The target was the double-headed protease inhibitor of the submandibular gland, from Theria, possibly just one domain of it: GPPPAIGREVDCSNYKGKGSQIACPRLHQPICGTDHKTYSNECMFCALTLNKKFEVRKLQDTACDIECTEYSDMCTMDYRPLCGSDGKNYSNKCSFCNAVKKSRGTIFLAKHGEC

The starting design was a 72-residue helical minibinder: MKEKIKKMFEELLEELKEKEKKDKQYEYLYDELYKIAKKIYERILKKEKISEEKKEDIIEDVIIKAWESLQQ

The predicted pose of the binder on its target:
């Protein structure tokens, strides 16, 4: 069956139905989503994730250890392994981030290096 | 495509920064970032032969980076 959900649900109910009229404060209290993207605060998290086809949950109340954004995910051919929570070795950050996206956020970093 | 997105992003973001100087308490910043994202989608991404899911992911990343740039 599908792997179990990870992380904690964030209550975004106050933002539903507002579309692009969500006003977010300039507060910097970052959180890391299960998509391994760092959101500047909870409001930005909710604004960007409410309309996704799949649920994004909160992994931690800090910036992500591994950032899987387009502008930070330059794929290289070097070997800098990461051990996923699924027990698999990923040869580099790009490989890990692709697996996170393919799994729809069910994998987190278990440790740097090989498992 | 990434270079075109980066160039267009930087140009639109600079316009937004000038607008923000005139409005100290500009609270509709997300709405303005969404407008930037929509322009990038229509001009660059709409024509690309990549999945709609990837297009949406790229747009999300644009908005995240724009917000970070406006915070410093």

The site included a target loop from Ser20 to His28, a strand bearing Lys37 and Tyr39, and a helix presenting Met44, Leu48 and Lys52. The target's Thr69, Glu70, Tyr71 and Lys101 extended this mixture of nonpolar and charged surface. All structures and binding effects described here were predicted by computation, and none was measured in an experiment. Each candidate was made from the best design at that point, called the parent sequence.

The first candidate combined Tyr30 to Phe, Glu53 to Asn, Asp57 to Asn and Glu60 to Leu. Tyr30, in the binder's second helix, had rested against target Ser20, Met44, Ala47 and Leu48. The three acids, in its third helix, had formed salt bridges with target Arg104, Lys37, Lys101 and Lys52. Predicted affinity was far lower, and the binder could not be placed reliably. Removing so much complementary charge may have been responsible, but no replacement could be singled out.

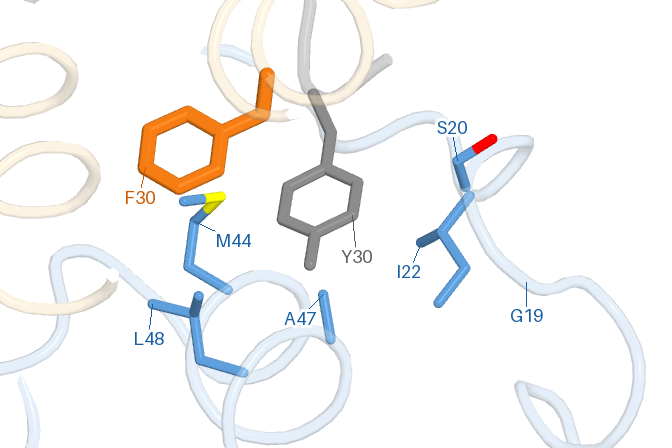
Tyr30 to Phe, laid onto the earlier pose near target Ser20, Met44 and Leu48, with the old side chain gray, the new one orange and target residues blue. Throughout, dashed lines are the polar contacts of just the one model drawn; some don't hold up in repeat predictions, and the text doesn't count them.

The next candidate carried Tyr28 to Phe, Leu29 to Thr, Glu60 to Asp and Gln71 to Ser. In the binder's loop, Tyr28 had lacked a steady partner and Leu29 had grazed target Arg26, which Gln71 also touched. Glu60 had reached target Lys37, Tyr39, Leu48 and Lys52, but lay near the like charge of Asp35. This candidate was predicted to bind better and became the parent sequence. Asp60 kept Leu48 and Lys52, Thr29 met target Gln21, and binder Tyr30 and Asp31 formed backbone hydrogen bonds with target Ile22 and Ser20. Backbone pairing and reduced repulsion may both have helped.

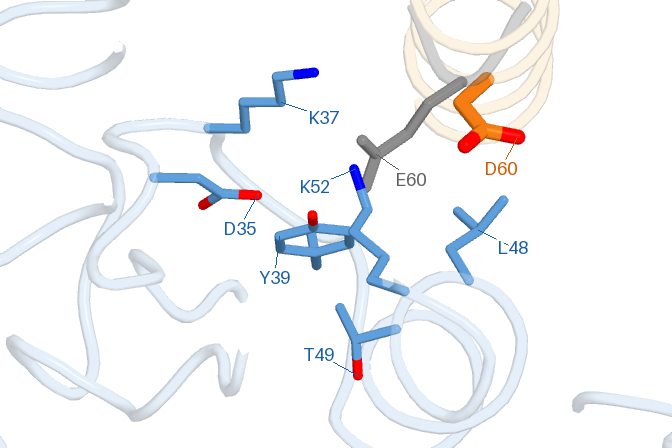
Glu60 to Asp among target Asp35, Lys37, Tyr39, Leu48 and Lys52.

Tyr30 to Asp was then paired with Ile58 to Lys. Tyr30 had contacted target Ile22 and Leu48, while Ile58, in the third helix, had leaned on target Glu70. The calculation strongly disfavored the pair and gave no dependable pose. Both replacements put charge where uncharged side chains had packed, plausibly at a high cost in shedding water.

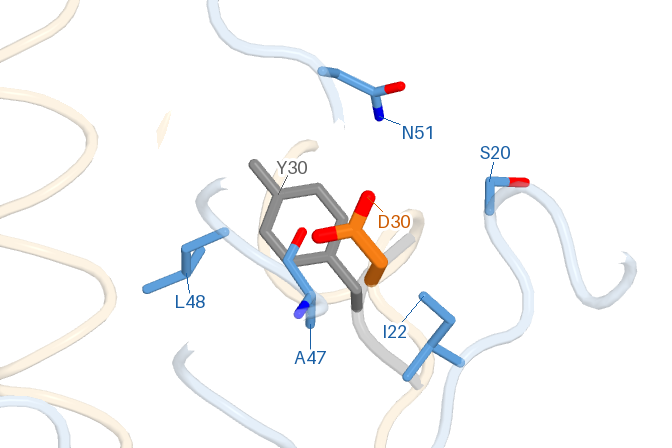
Tyr30 to Asp beside target Ser20, Ile22 and Leu48.

Asp61 to His altered a third-helix residue that had formed a salt bridge with target Lys37 and contacted Thr69 and Glu70. The replacement was expected to reduce affinity. Of those partners, His61 kept only Thr69, suggesting that the bulkier, mostly neutral ring was a poor match for the lysine.

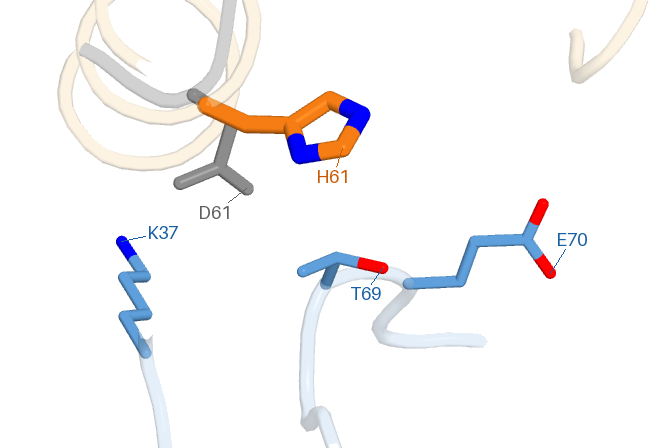
Asp61 to His with target Lys37, Thr69 and Glu70.

Phe9 to Gln exchanged a first-helix ring that had lain against target Tyr71. Predicted affinity was higher, and the replacement was carried forward. Gln9 made no lasting target contact, so its own interactions did not explain the gain. Binder Lys54 now touched Tyr71, Asp57 paired with target Lys37 and Ile63 met target Leu48, while some other contacts lapsed. The third helix may have settled differently.

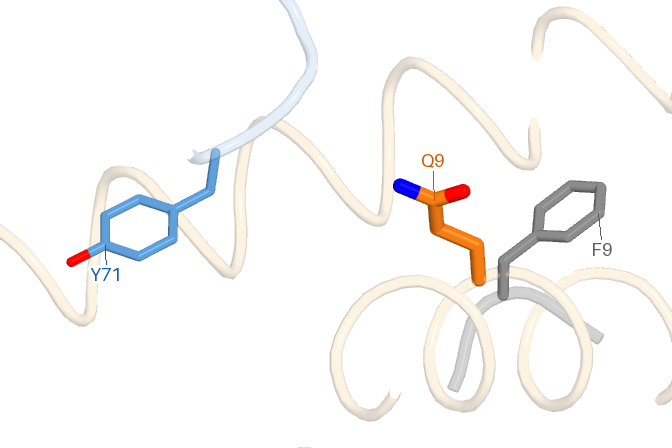
Phe9 to Gln near target Tyr71.

Asp57 to Glu and Leu70 to Tyr came together, both in the third helix. Asp57 had bridged target Lys37 and Lys101, and Leu70 had touched target Arg26. The pair was predicted to boost binding and entered the parent sequence. Glu57 retained only the Lys101 bridge, while Tyr70 lay against Arg26 and hydrogen-bonded to it through its own backbone. Backbone bonds also appeared from binder Tyr30 to target Ser20 and from Glu68 to target Ser40. Aromatic rings suit arginine's flat, charged end, although Tyr70's contribution was not isolated.

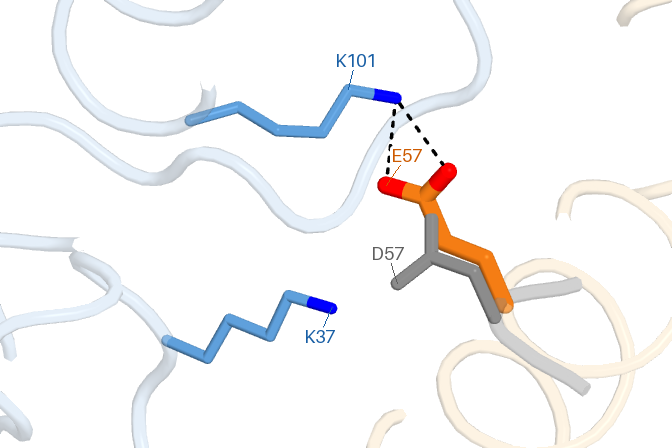
Asp57 to Glu with target Lys37 and Lys101.

Asp61 to Asn neutralized the residue that had paired with target Lys37 and touched Thr69. Predicted affinity was about the same, so the parent sequence stayed. Asn61 hydrogen-bonded to Lys37 and to the Thr69 backbone. Set beside the histidine result, this suggested that a compact polar group mattered more here than the charge itself.

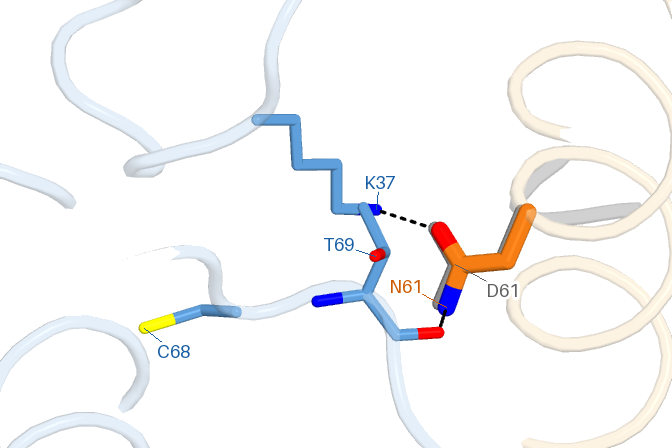
Asp61 to Asn beside target Lys37, Cys68 and Thr69.

Lys54 to Arg changed a third-helix residue that had rested on target Tyr71, close to the like charge of Lys101. Predicted binding hardly moved, and Lys54 was retained. Arg54 formed a salt bridge with target Asp73, but binder Met1 and Ile5 lost touch with Tyr71. The new ion pair may simply have offset the lost packing.

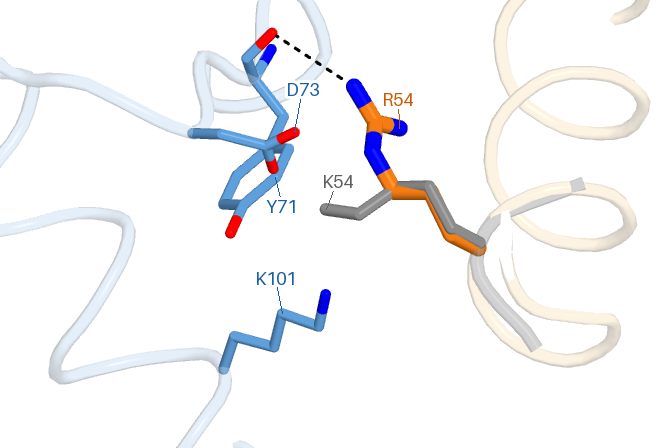
Lys54 to Arg near target Tyr71, Asp73 and Lys101.

Another candidate joined Glu20 to Asp, Asp60 to Gly, Asp61 to Glu and Tyr70 to Phe. On the target, Glu20 and Tyr70 had engaged Arg26, Asp60 had contacted Leu48 and Lys52, and Asp61 had paired with Lys37. It was predicted to bind worse. Asp20 preserved its salt bridge, but Gly60 scarcely reached its neighbors, Glu61 lost the Lys37 bridge and approached acidic target Glu70, and Phe70 lacked the backbone bond. Any of these could have contributed, as could glycine's tendency to loosen a helix.

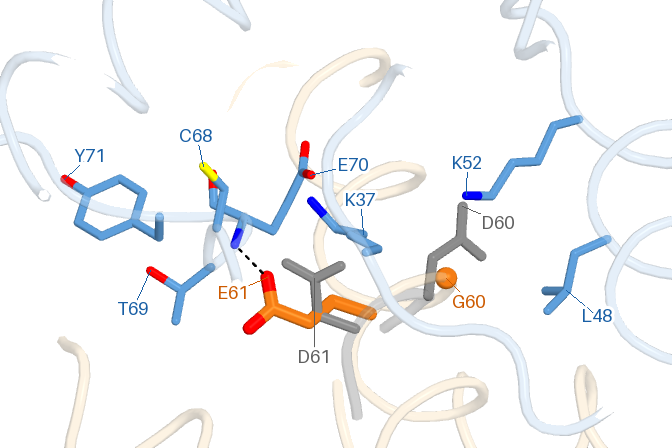
Asp61 to Glu and Asp60 to Gly with target Lys37, Leu48, Lys52 and Glu70.

Asp60 to Phe was tried with Tyr70 to Leu, Ser71 to Trp and Gln72 to Leu. Asp60 had sat against target Leu48 and Lys52, and the binder's last three residues had covered target Arg26 and His28. Predicted affinity was much lower. Phe60 and Trp71 both spread over more target residues, yet the Lys52 salt bridge disappeared, Leu70 only brushed Arg26 and Leu72 left His28. The added bulk may have unseated the helix end, since binder Trp67 and Glu68 also lost interactions.

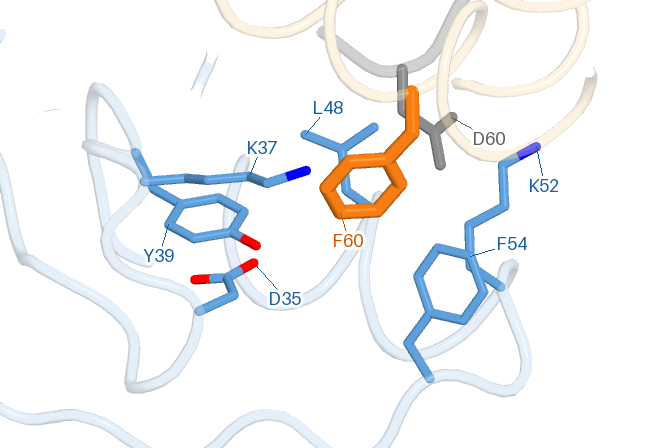
Asp60 to Phe among target Lys37, Tyr39, Leu48, Lys52 and Phe54.

Glu20 to Phe replaced the first helix's salt-bridge partner for target Arg26. The calculation showed no clear preference, and the parent sequence stood. Phe20 lay against the arginine, while the bridge from binder Asp60 to target Lys52 lapsed. A ring apparently served Arg26 about as well as an acid did.

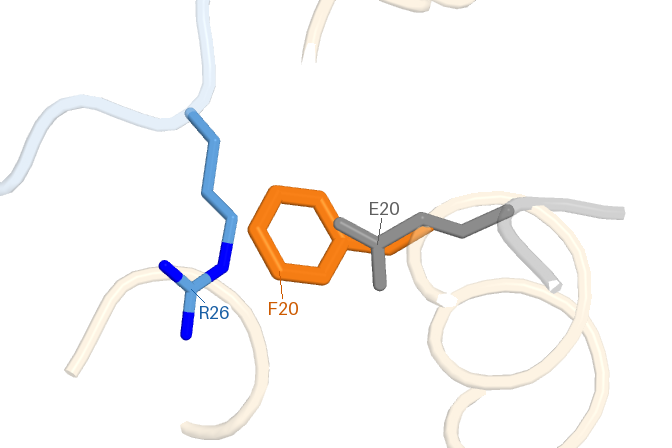
Glu20 to Phe beside target Arg26.

Phe28 to Tyr, Glu57 to Asp, Glu68 to Gln and Tyr70 to Leu followed. Phe28 had skimmed target Ile22 through Cys24, Glu57 had paired with target Lys101, Glu68 had hydrogen-bonded to target His28 and Ser40, and Tyr70 had held target Arg26. The set was predicted to diminish binding greatly. Tyr28 and Asp57 behaved like their predecessors, but Gln68 switched to the backbone of target Thr38 and Leu70 lost the bond to Arg26. This pointed tentatively to the end of the third helix.

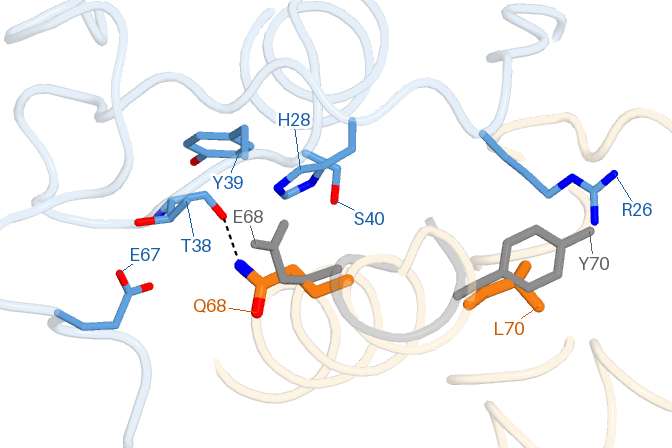
Glu68 to Gln and Tyr70 to Leu with target Arg26, His28, Thr38 and Ser40.

Asp60 to Met, made alone, swapped the acid beside target Leu48 and Lys52 for a flexible nonpolar chain. Predicted affinity was essentially unchanged, and Asp60 stayed. Met60 contacted target Tyr39, Leu48, Lys52 and Phe54, while binder Glu56 took up the Lys52 salt bridge. A charge at position 60 thus seemed dispensable, at least when packing and a neighbor could compensate.

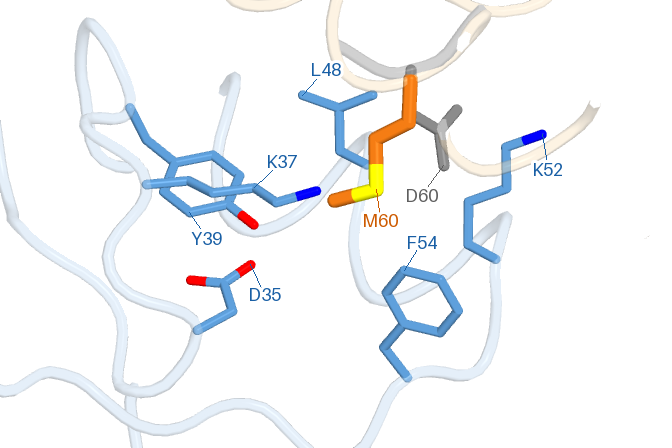
Asp60 to Met among target Tyr39, Leu48, Lys52 and Phe54.

Tyr70 to Leu and Ser71 to Glu changed two residues that had touched target Arg26, with Ser71 also meeting His28. The pair was expected to reduce affinity. Leu70 remained against Arg26 without the backbone bond. Glu71 hydrogen-bonded to target Ser40, while binder Glu68 lost its bond to His28 and its backbone bond to Ser40. The two nearby acids may have competed, though losing the tyrosine could equally have mattered.

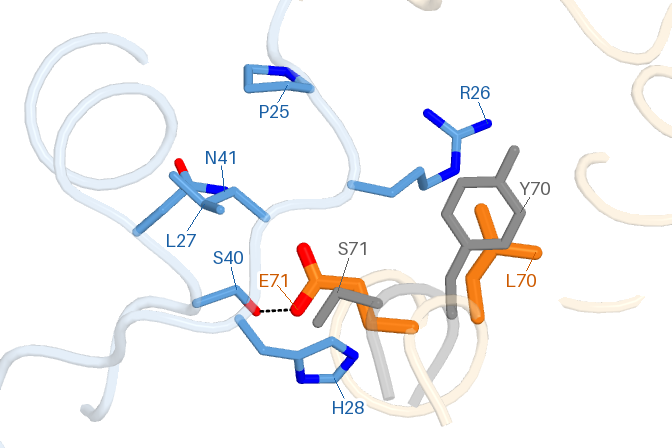
Ser71 to Glu and Tyr70 to Leu near target Arg26, His28 and Ser40.

Tyr30 to His concerned a residue that had paired its backbone with target Ser20 and Ile22 and nestled against Ala47 and Leu48. The candidate was predicted to bind about equally well and was not adopted. His30 reproduced all those contacts. Backbone hydrogen bonds need no particular side chain, and the smaller ring apparently supplied enough packing.

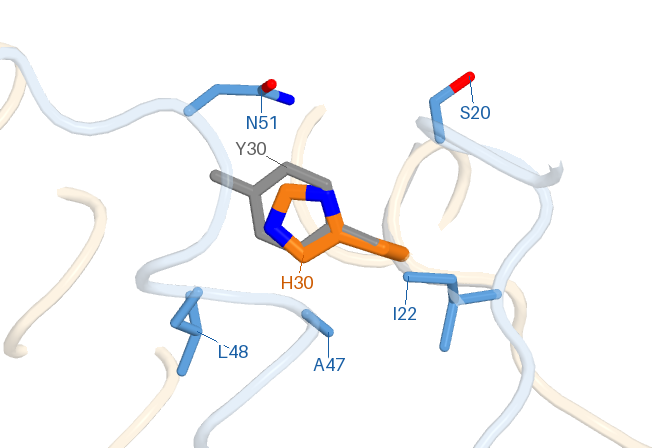
Tyr30 to His with target Ser20, Ile22, Ala47 and Leu48.

Met1 to Trp and Ser71 to Gln altered opposite ends of the binder chain. Met1 had touched target Tyr71, and Ser71 had sat by target Arg26 and His28. This candidate was strongly disfavored by the calculation. Trp1 found no stable partner, and although Gln71 bonded to the backbone of target Leu27, both it and binder Gln72 were out of contact with His28. Either larger side chain may have fitted poorly.

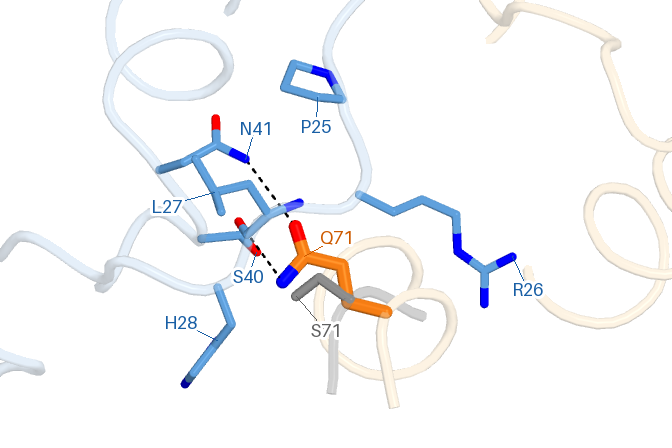
Ser71 to Gln beside target Arg26, Leu27 and His28.

Trp67 to Phe shrank a third-helix ring that had rested on target Cys24 and Met44. It was expected to enhance affinity and joined the parent sequence. Phe67 kept both partners and added target Pro25, and binder Glu27 settled against target Ala23 through Pro25. The smaller ring probably let the two loops fit together more closely, outweighing losses that included the hydrogen bonds from binder Glu68 to target Ser40.

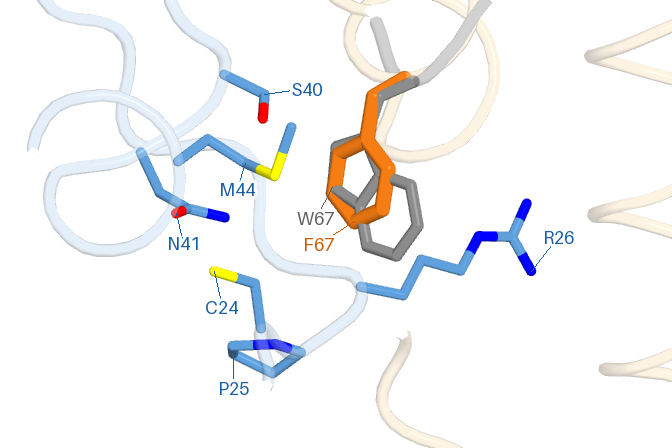
Trp67 to Phe among target Cys24, Pro25 and Met44.

Glu27 to Tyr, Leu33 to Glu, Asp60 to Ala and Ile64 to Leu were made together. On the target, Glu27 had lain along Ala23 through Pro25, Leu33 against Met44, Asp60 against Leu48 and Lys52, and Ile64 against Tyr39 and Leu48. The candidate was predicted to bind far worse. Leu64 reached additional residues, but Tyr27 kept only Pro25, Glu33 hardly met Met44 and Ala60 made little contact. Neither position 60 nor binder Glu56 now bridged Lys52. That loss and a charge beside nonpolar Met44 were both plausible causes.

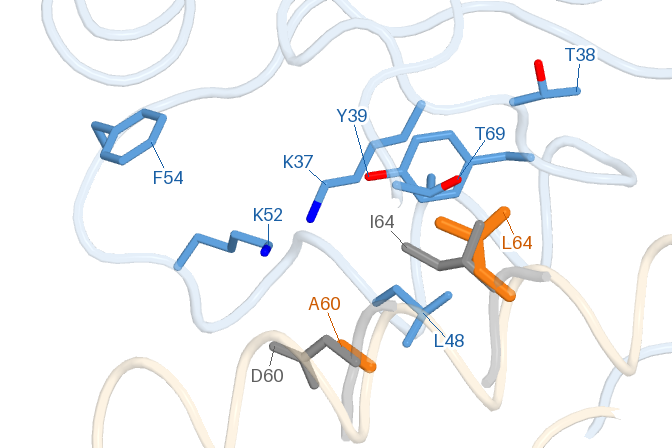
Ile64 to Leu and Asp60 to Ala with target Lys37, Tyr39, Leu48 and Lys52.

The best design overall was the candidate that introduced Trp67 to Phe. It also inherited Phe9 to Gln, Tyr28 to Phe, Leu29 to Thr, Asp57 to Glu, Glu60 to Asp, Leu70 to Tyr and Gln71 to Ser. Its predicted affinity was far higher than that of the starting design, and its interface was modelled with confidence.

Its sequence was: MKEKIKKMQEELLEELKEKEKKDKQYEFTYDELYKIAKKIYERILKKEKISEEKKEEIIDDVIIKAFESYSQ

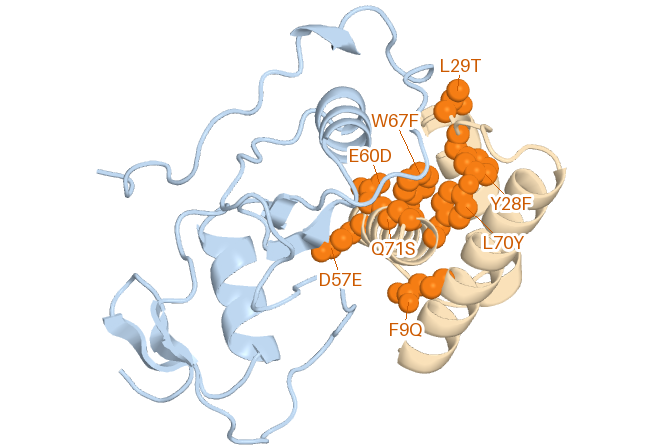
The whole final complex, with the target pale blue, the binder pale orange and side chains that differ from the start as orange spheres.

Taken together, the predictions favored a binder that paired its backbone at positions 28, 30 and 31 with the target loop from Ser20 to Cys24, with either Tyr or His at position 30. Nonpolar Leu33, Ile64 and Phe67 covered the target surface around Tyr39, Met44 and Leu48, and Phe was preferred to Trp at position 67. Along the third helix, acids at 56, 57, 60 and 61 faced the target's lysines, though Met was tolerated at 60 and Asn at 61. At position 9, Gln was favored over Phe despite making no steady contact.

Near target Arg26 and His28, the favored combination was Glu68, Tyr70 and a small Ser71, with either Glu or Phe at position 20. The evidence for positions 68, 70 and 71 came only from grouped replacements. The predictions argued against His at 61 and, less certainly, against removing several acids at once, placing charges at 30, 33 or 58, or enlarging position 71. Extra contacts at one residue often brought no predicted gain, so each replacement had to be judged along with what changed around it.